# Editing a nanobody against profilin

Target, profilin: MAGWNAYIDNLMADGTCQDAAIVGYKDSPSVWAAVPGKTFVNITPAEVAVLVGKDRSSFFVNGLTLGGQKCSVIRDSLLQDGEFTMDLRTKSTGGAPTFNITVTMTAKTLVLLMGKEGVHGGMINKKCYEMASHLRRSQY

Starting nanobody, numbered sequentially along the chain: QVQLQESGGGLVQAGGSLRLSCAVSGIIASFDAVYWYRQAPGKQRELVAIITDEGSTNYADSAKGRFTISRDNTKNTVYLQMDNLKPEDTAVYYCNAKFFRLRYWGQGTQVTVSS

Computed backbone of the complex, before any changes:
Amino acid sequence: MAGWNAYIDNLMADGTCQDAAIVGYKDSPSVWAAVPGKTFVNITPAEVAVLVGKDRSSFFVNGLTLGGQKCSVIRDSLLQDGEFTMDLRTKSTGGAPTFNITVTMTAKTLVLLMGKEGVHGGMINKKCYEMASHLRRSQY
Amino acid sequence: QVQLQESGGGLVQAGGSLRLSCAVSGIIASFDAVYWYRQAPGKQRELVAIITDEGSTNYADSAKGRFTISRDNTKNTVYLQMDNLKPEDTAVYYCNAKFFRLRYWGQGTQVTVSS
């Protein structure tokens, strides 16, 4: 998946994000590219199944994990035609900072983006959505 | 890494034609847009033509009716067909590609039009 690293580099280029990944969600889910040594590189097939699964309500109550990082689901339109986005926020204990996450879905991939501390969720959503739109126009 | 390689430049007499190529490597999907620029000696680099990923094209006034930008997605290559060349078209021609938030430049190819 040598060519997918360019997409990670592009997502990370303006310095507003701390993590990014491209994840295949069909058949045998796997991470195709991610920022090394961060959270999303550790995303598991079970975590992918939760993201793309038919149950769209339980994770609002129970949260979910991404690479083992516990997250709250803020808004879910991941399976909604014309949107394909899901907004999350990392959970913390003891007053540690939290970070905004957007997941977007294309024909073949999930695109995930995590902002740095203080980066507004709307910015993360817009960036992730625009990358996913690019990929969808190229049939990915 | 993403790379752009121009080719097809050379020396041609006025009224002649050349076809420039910009070969793209290191990316899975297409660029958002590809641009041709040119820079004559002692002058600022100027836009010549644009093609978007949807196939829309736009041209500088100096190029309209003489130059045609096109794309072959099977070869991941963008072309600039230059017809009815004039001495004032003499310049180094550069391709530039926009991929989301980043821009990539080729090294340029020399076009020289003699009278």
């Amino acid at each position: 998946m040598a060519g997918w690293n360019a997409y990670i580099d592009n997502l990370m280029a303006d310095g507003t994000c701390q993590d990014a990944a491209i994840v295949g969600y069909k058949d045998s889910p796997s991470v195709w590219a991610a920022v090394p040594g961060k959270t999303f590189v550790n995303i598991t097939p079970a975590e992918v199944a939760v993201l793309v699964g038919k149950d769209r309500s339980s994770f609002f109550v129970n949260g979910l994990t991404l690479g083992g990082q516990k997250c709250s689901v803020i808004r879910d339109s991941l399976l909604q035609d014309g949107e394909f986005t899901m907004d999350l926020r990392t959970k913390s204990t003891g007053g540690a900072p939290t970070f905004n996450i957007t997941v977007t879905m294309t024909a073949k991939t999930l695109v995930l983006l995590m902002g740095k501390e203080g980066v507004h969720g709307g910015m993360i959503n817009k960036k992730c959505y625009e990358m996913a739109s690019h990929l969808r126009r190229s049939q990915y | 890494q993403v790379q752009l390689q121009e080719s097809g430049g050379g020396l041609v007499q006025a009224g002649g034609s050349l076809r420039l190529s910009c070969a793209v490597s290191g990316i899975i999907a297409s660029f958002d847009a590809v641009y041709w620029y040119r820079q004559a000696p002692g002058k600022q680099r100027e836009l010549v033509a644009i093609i978007t990923d949807e196939g829309s094209t736009n041209y500088a006034d100096s190029a309209k009716g003489r130059f045609t930008i096109s794309r072959d997605n099977t070869k991941n290559t963008v072309y600039l067909q230059m017809d009815n060349l004039k001495p004032e078209d003499t310049a180094v021609y550069y391709c530039n590609a926009k991929f989301f938030r980043l821009r990539y430049w080729g090294q340029g190819t020399q076009v020289t039009v003699s009278s």

All structures and binding effects here come from computational prediction rather than laboratory measurement.

## D to Q at position 53

Basically, D to Q at position 53 pushes predicted binding nowhere. In the binder's CDR2 loop, D53 forms a salt bridge with target R137. Q53 instead hydrogen bonds to target R137 and S138, while binder E54 picks up a salt bridge to R137. That handover may explain the tie. The starting design remains the running best.

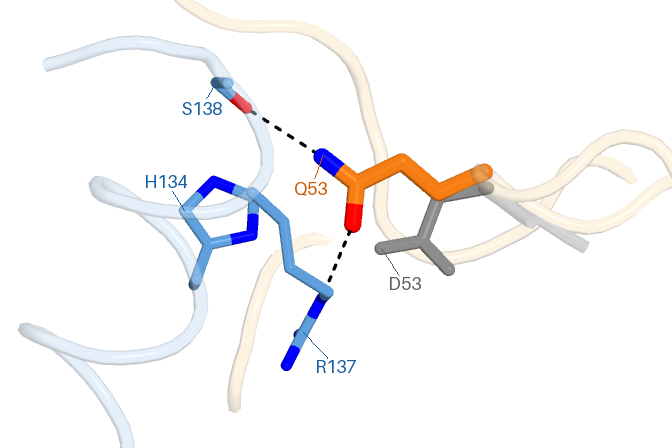
D to Q at position 53 with target H134, R137 and S138, showing the old side chain in gray, the new one in orange and target residues in blue. Each close-up shows one of several predicted models, with close polar atoms joined by dashes; some don't hold up in repeat predictions, and the text doesn't count them.

## I to W at position 28

With I to W at position 28, modelled affinity stays about level with the running best, so the edit is dropped. Binder I28, in CDR1, nestles against target G3, W4, Y7 and Y140. W28 covers much the same patch, trading Y7 for M1, so the extra bulk apparently buys nothing.

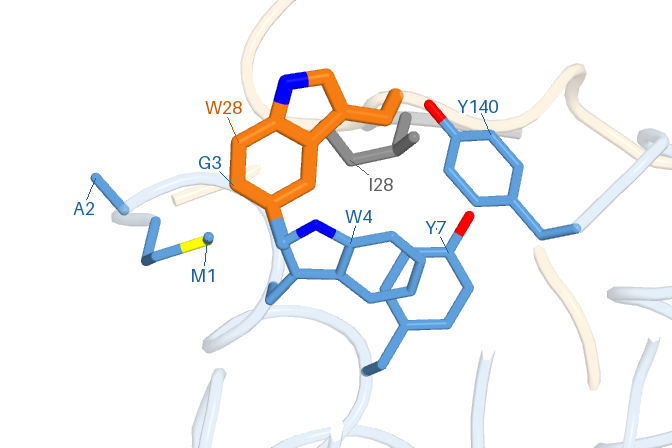
I to W at position 28 with target M1, A2, G3, W4, Y7 and Y140.

## I to Q at position 28, D to L at position 32

Combining I to Q at position 28 with D to L at position 32 is unfavorable for predicted binding, and neither is kept. These CDR1 edits remove I28's nonpolar contact with the target's aromatic patch, plus D32's hydrogen bond to target H134 and salt bridge to R137. The variant cannot be placed reliably, and neither edit can be blamed alone.

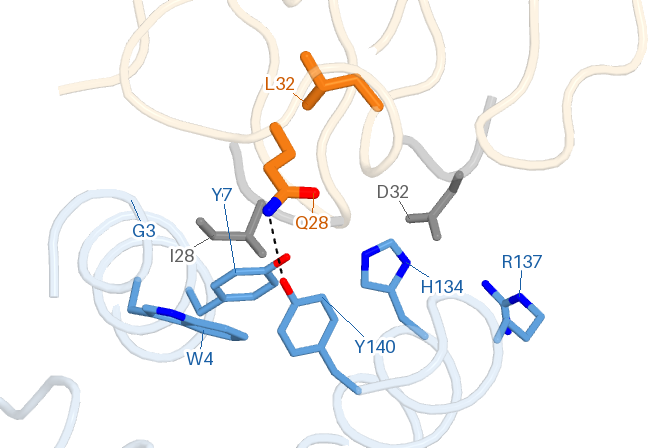
I to Q at position 28 and D to L at position 32 with target G3, W4, Y7, H134, R137 and Y140.

## F to N at position 99

Note: F to N at position 99 is expected to leave the complex about as strong as before. Binder F99, in CDR3, lies against target A6, Y7, N10 and H134, with a backbone hydrogen bond to N10. The tie hints that the ring is dispensable, though the variant's binding geometry is uncertain. The running best stands.

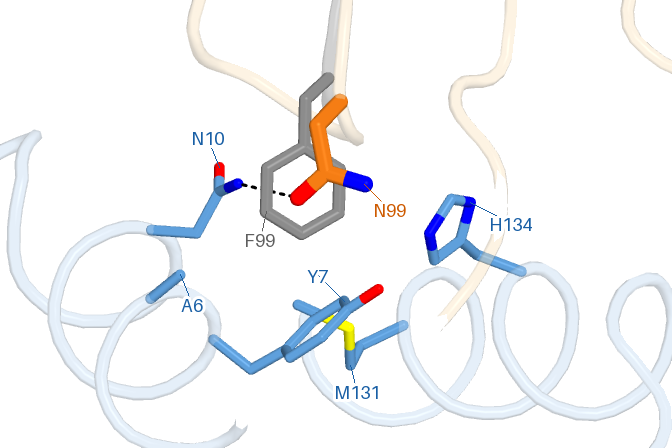
F to N at position 99 with target A6, Y7, N10, M131 and H134.

## R to K at position 101

Basically, R to K at position 101 pushes predicted binding upward, giving a new running best. In CDR3, R101 forms a salt bridge with target D14 but also presses against the positively charged target K127. K101 keeps the backbone hydrogen bond to target N10 and pairs with target E130 instead. Relief from like-charge repulsion plausibly helps, even though binder F99 loses its backbone bond to N10.

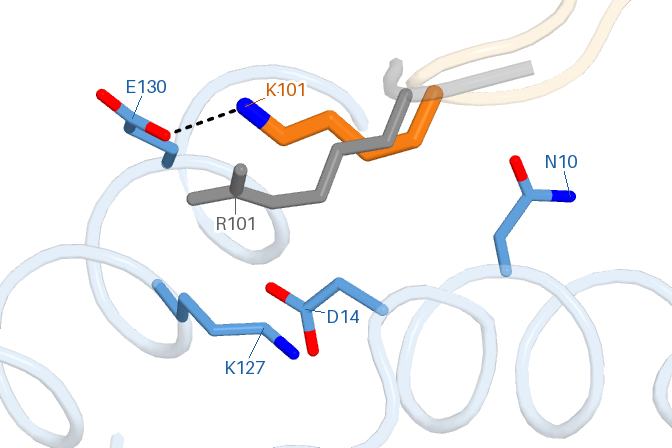
R to K at position 101 with target N10, D14, K127 and E130.

## F to L at position 99, Y to H at position 104

With F to L at position 99 and Y to H at position 104, computed affinity roughly matches the running best. In CDR3, the smaller L99 packs only against target Y7 but restores the backbone bond to target N10. Meanwhile, binder Y104's hydrogen bond to N10 gives way to a glancing contact. These changes may offset each other, and neither is carried forward.

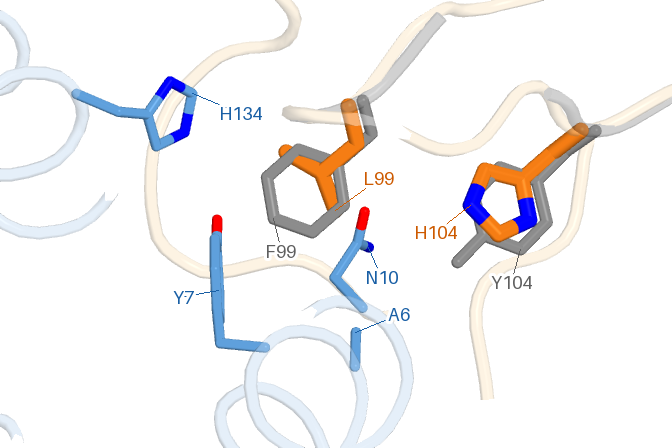
F to L at position 99 and Y to H at position 104 with target A6, Y7, N10 and H134.

## S to P at position 30, F to P at position 31

Pairing S to P at position 30 with F to P at position 31 is favorable for predicted binding, and both join the running best. The contacts don't explain it: before and after, position 30 only grazes target H134 and S138, and position 31 has no consistent partner. Proline restricts backbone motion, so one or both edits might steady CDR1 in a useful shape.

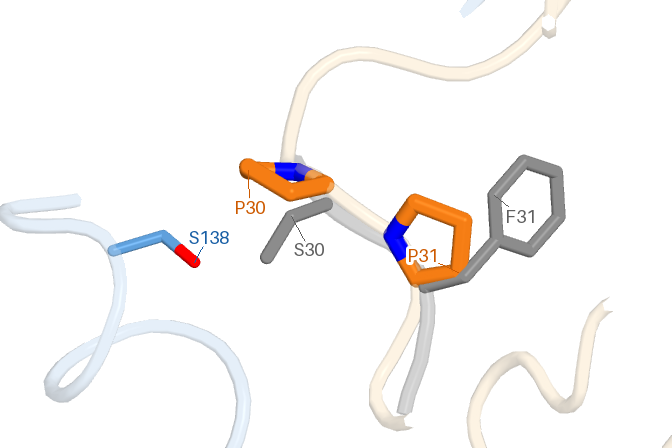
S to P at position 30 and F to P at position 31 with target S138.

## I to V at position 28, F to A at position 99

Note: I to V at position 28 plus F to A at position 99 is expected to strengthen the complex. Both are kept. V28 still covers target G3, W4, Y7 and Y140. A99 gives up the ring's contacts with target A6, Y7 and H134 and merely brushes N10, while binder I27 settles onto A6 and Y7. Smaller side chains may let CDR1 seat better, but the credit belongs to the pair.

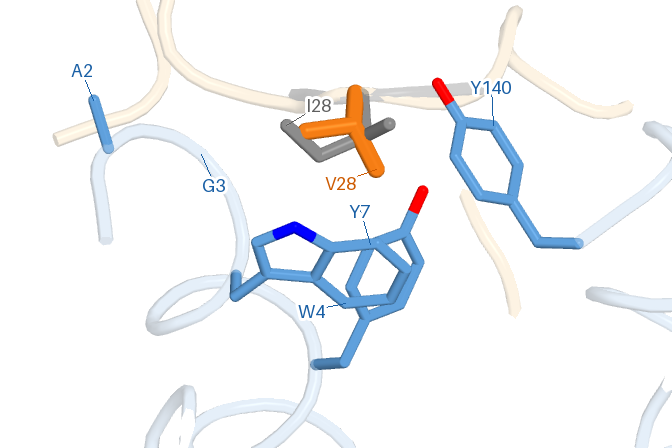
I to V at position 28 with target A2, G3, W4, Y7 and Y140.

## D to I at position 32

Basically, D to I at position 32 pushes modelled binding upward, and this becomes the running best. D32's polar bonds to target H134 and R137 are replaced by I32 resting against H134. Binder D53 now hydrogen bonds to H134 and binder E54 leans on R137, although binder F100 loses its H134 contact. A likely reading is that CDR2 can supply the polar partners, freeing position 32 to offer nonpolar surface.

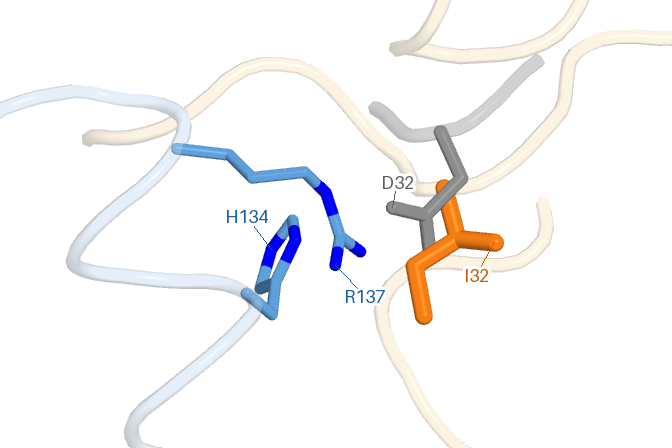
D to I at position 32 with target H134 and R137.

## I to T at position 27

With I to T at position 27, predicted affinity sinks far below the running best, so I27 stays. Isoleucine covers target A6 and Y7, whereas the smaller, more polar threonine makes no lasting contact. The binder shifts: its V28 leaves target G3, Y7 and Y140 and gains a backbone bond to W4, while its P30 moves onto W4 and Y7. I27 seems to hold CDR1 in register.

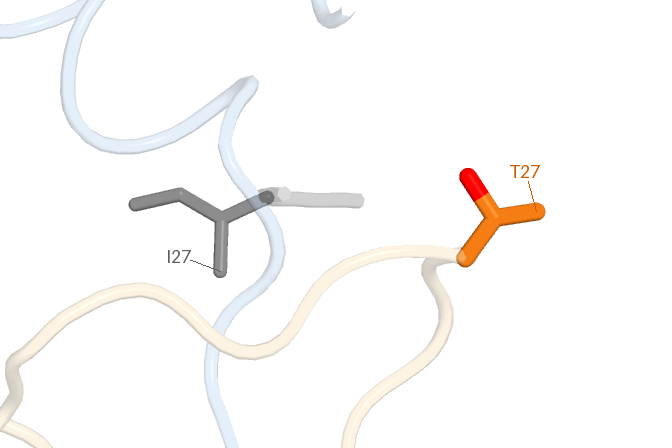
I to T at position 27, with the old binder laid onto the new pose and no target residue near enough to draw.

## Y to T at position 104

Y to T at position 104 is strongly unfavorable for computed binding and is discarded. Binder Y104 hydrogen bonds to target N10, and the variant has no dependable placement. Since histidine was tolerated alongside L99 with little N10 contact, losing the ring may matter more than losing that bond.

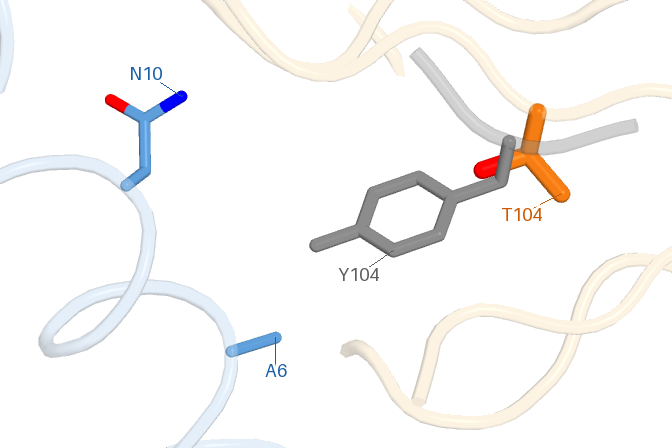
Y to T at position 104 with target A6 and N10.

## G to T at position 26

Note: G to T at position 26 is expected to weaken the complex greatly, so G26 stays. This CDR1 glycine skims target G3 and A6, and threonine skims A2 and G3. However, the binder shifts, pulling its V28 off target G3, Y7 and Y140. Binder P30 lands on W4 and Y7, and binder A99 gains a backbone bond to target N10. Glycine's small size or backbone freedom may permit the earlier seating.

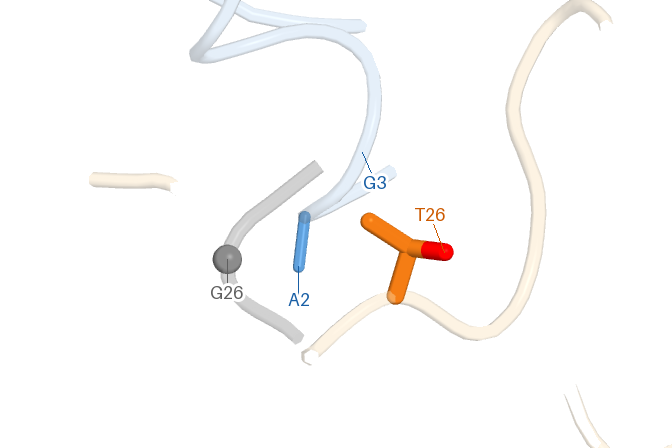
G to T at position 26 with target A2 and G3, the old binder laid onto the new pose.

## P to F at position 30, L to P at position 102

Basically, P to F at position 30 with L to P at position 102 pushes predicted binding far downward. Neither is kept. Binder P30 only grazes target H134 and S138, but L102, in CDR3, lies along target D9, N10 and A13, with a backbone hydrogen bond to N10. Position 102 has more to lose, though this variant has no trustworthy geometry and cannot separate the edits.

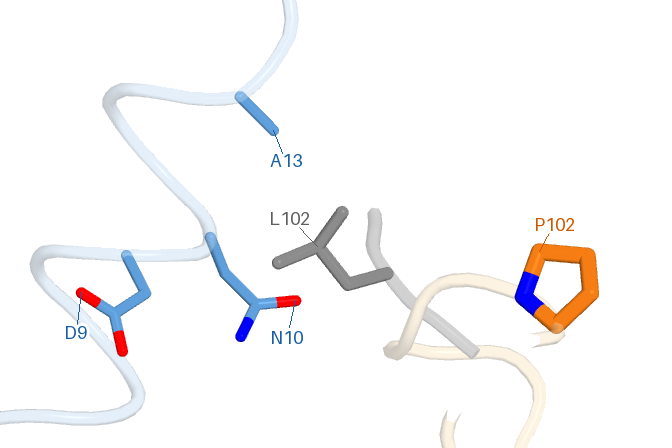
L to P at position 102 with target D9, N10 and A13, the variant laid onto the earlier pose.

## I to Q at position 27, K to S at position 101

With I to Q at position 27 and K to S at position 101, modelled affinity falls far below the running best, which stands. Q27 keeps target Y7 but loses A6, and binder A29 loses target Y140. S101 retains the backbone bond to target N10 and adds a hydrogen bond to N10's backbone, but forfeits the salt bridge to target E130. Poorer packing, lost charge pairing or both could be responsible.

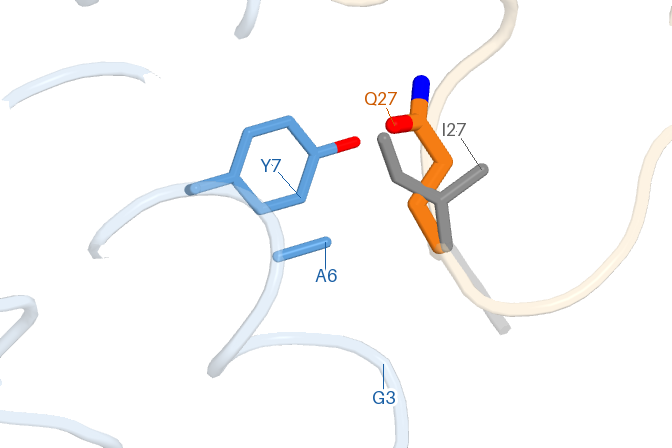
I to Q at position 27 with target G3, A6 and Y7.

## L to S at position 102

L to S at position 102 is strongly unfavorable for predicted binding and is dropped. The new contacts cannot be read reliably. Serine could in principle keep the backbone bond to target N10, so the likelier loss is leucine's nonpolar bulk against target D9, N10 and A13.

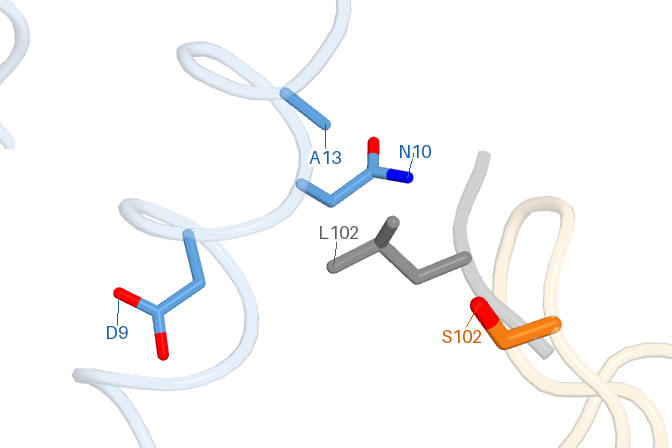
L to S at position 102 with target D9, N10 and A13.

## L to P at position 102

Note: L to P at position 102 alone is expected to weaken the complex greatly, so L102 stays. No clear binding arrangement emerges. Like serine, proline lacks leucine's reach across the target helix, and it also removes the backbone NH. This edit could by itself account for the earlier drop alongside F30.

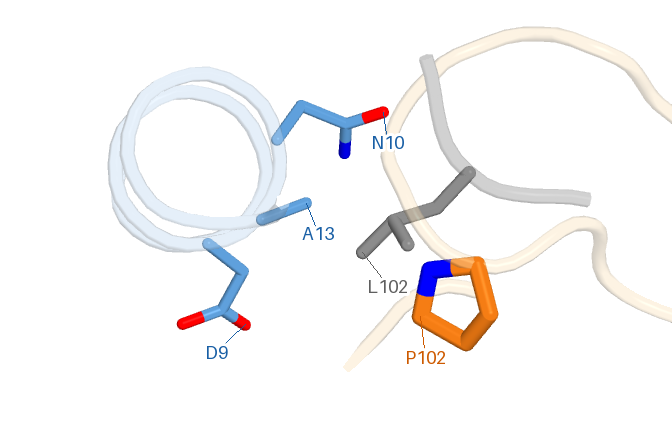
L to P at position 102 with target D9, N10 and A13, the variant laid onto the earlier pose.

## The overall best design

The best design carries V28, P30, P31, I32, A99 and K101. Its predicted binding is far better than the start's, and its interface is modelled with confidence.

Final sequence: QVQLQESGGGLVQAGGSLRLSCAVSGIVAPPIAVYWYRQAPGKQRELVAIITDEGSTNYADSAKGRFTISRDNTKNTVYLQMDNLKPEDTAVYYCNAKAFKLRYWGQGTQVTVSS

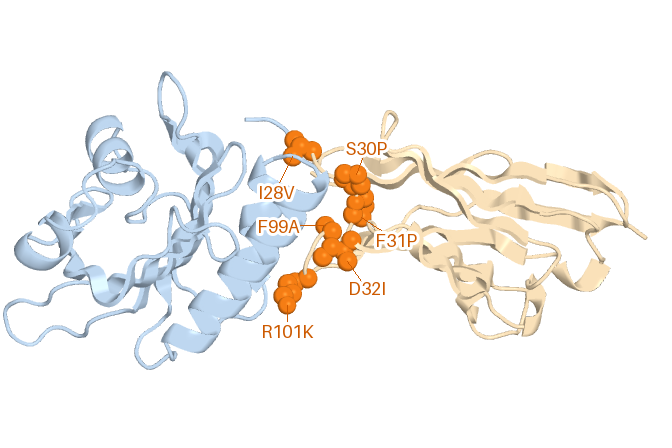
The final complex, with profilin in pale blue, the binder in pale orange and side chains that differ from the start as orange spheres.

## What profilin wants from a binder

In CDR1, the predictions favor compact nonpolar side chains: I27 on target A6 and Y7, V28 on the aromatic patch of W4, Y7 and Y140, and I32 on H134. Binder A29 adds a backbone bond to Y7, and the proline pair may support the loop. In CDR2, acidic D53 and E54 complement target R137.

In CDR3, they favor hydrogen bonds to target N10 from Y104 and the backbone of positions 100 to 102. Binder F100 rests against target N10, K127, E130 and M131, binder K101 pairs with E130, and binder L102 covers the helix around target A13. Position 99 can be small.

The predictions argue against threonine at binder position 26 or 104, polar replacements for I27, and serine or proline at 102. Extra bulk at 28 brings no expected gain.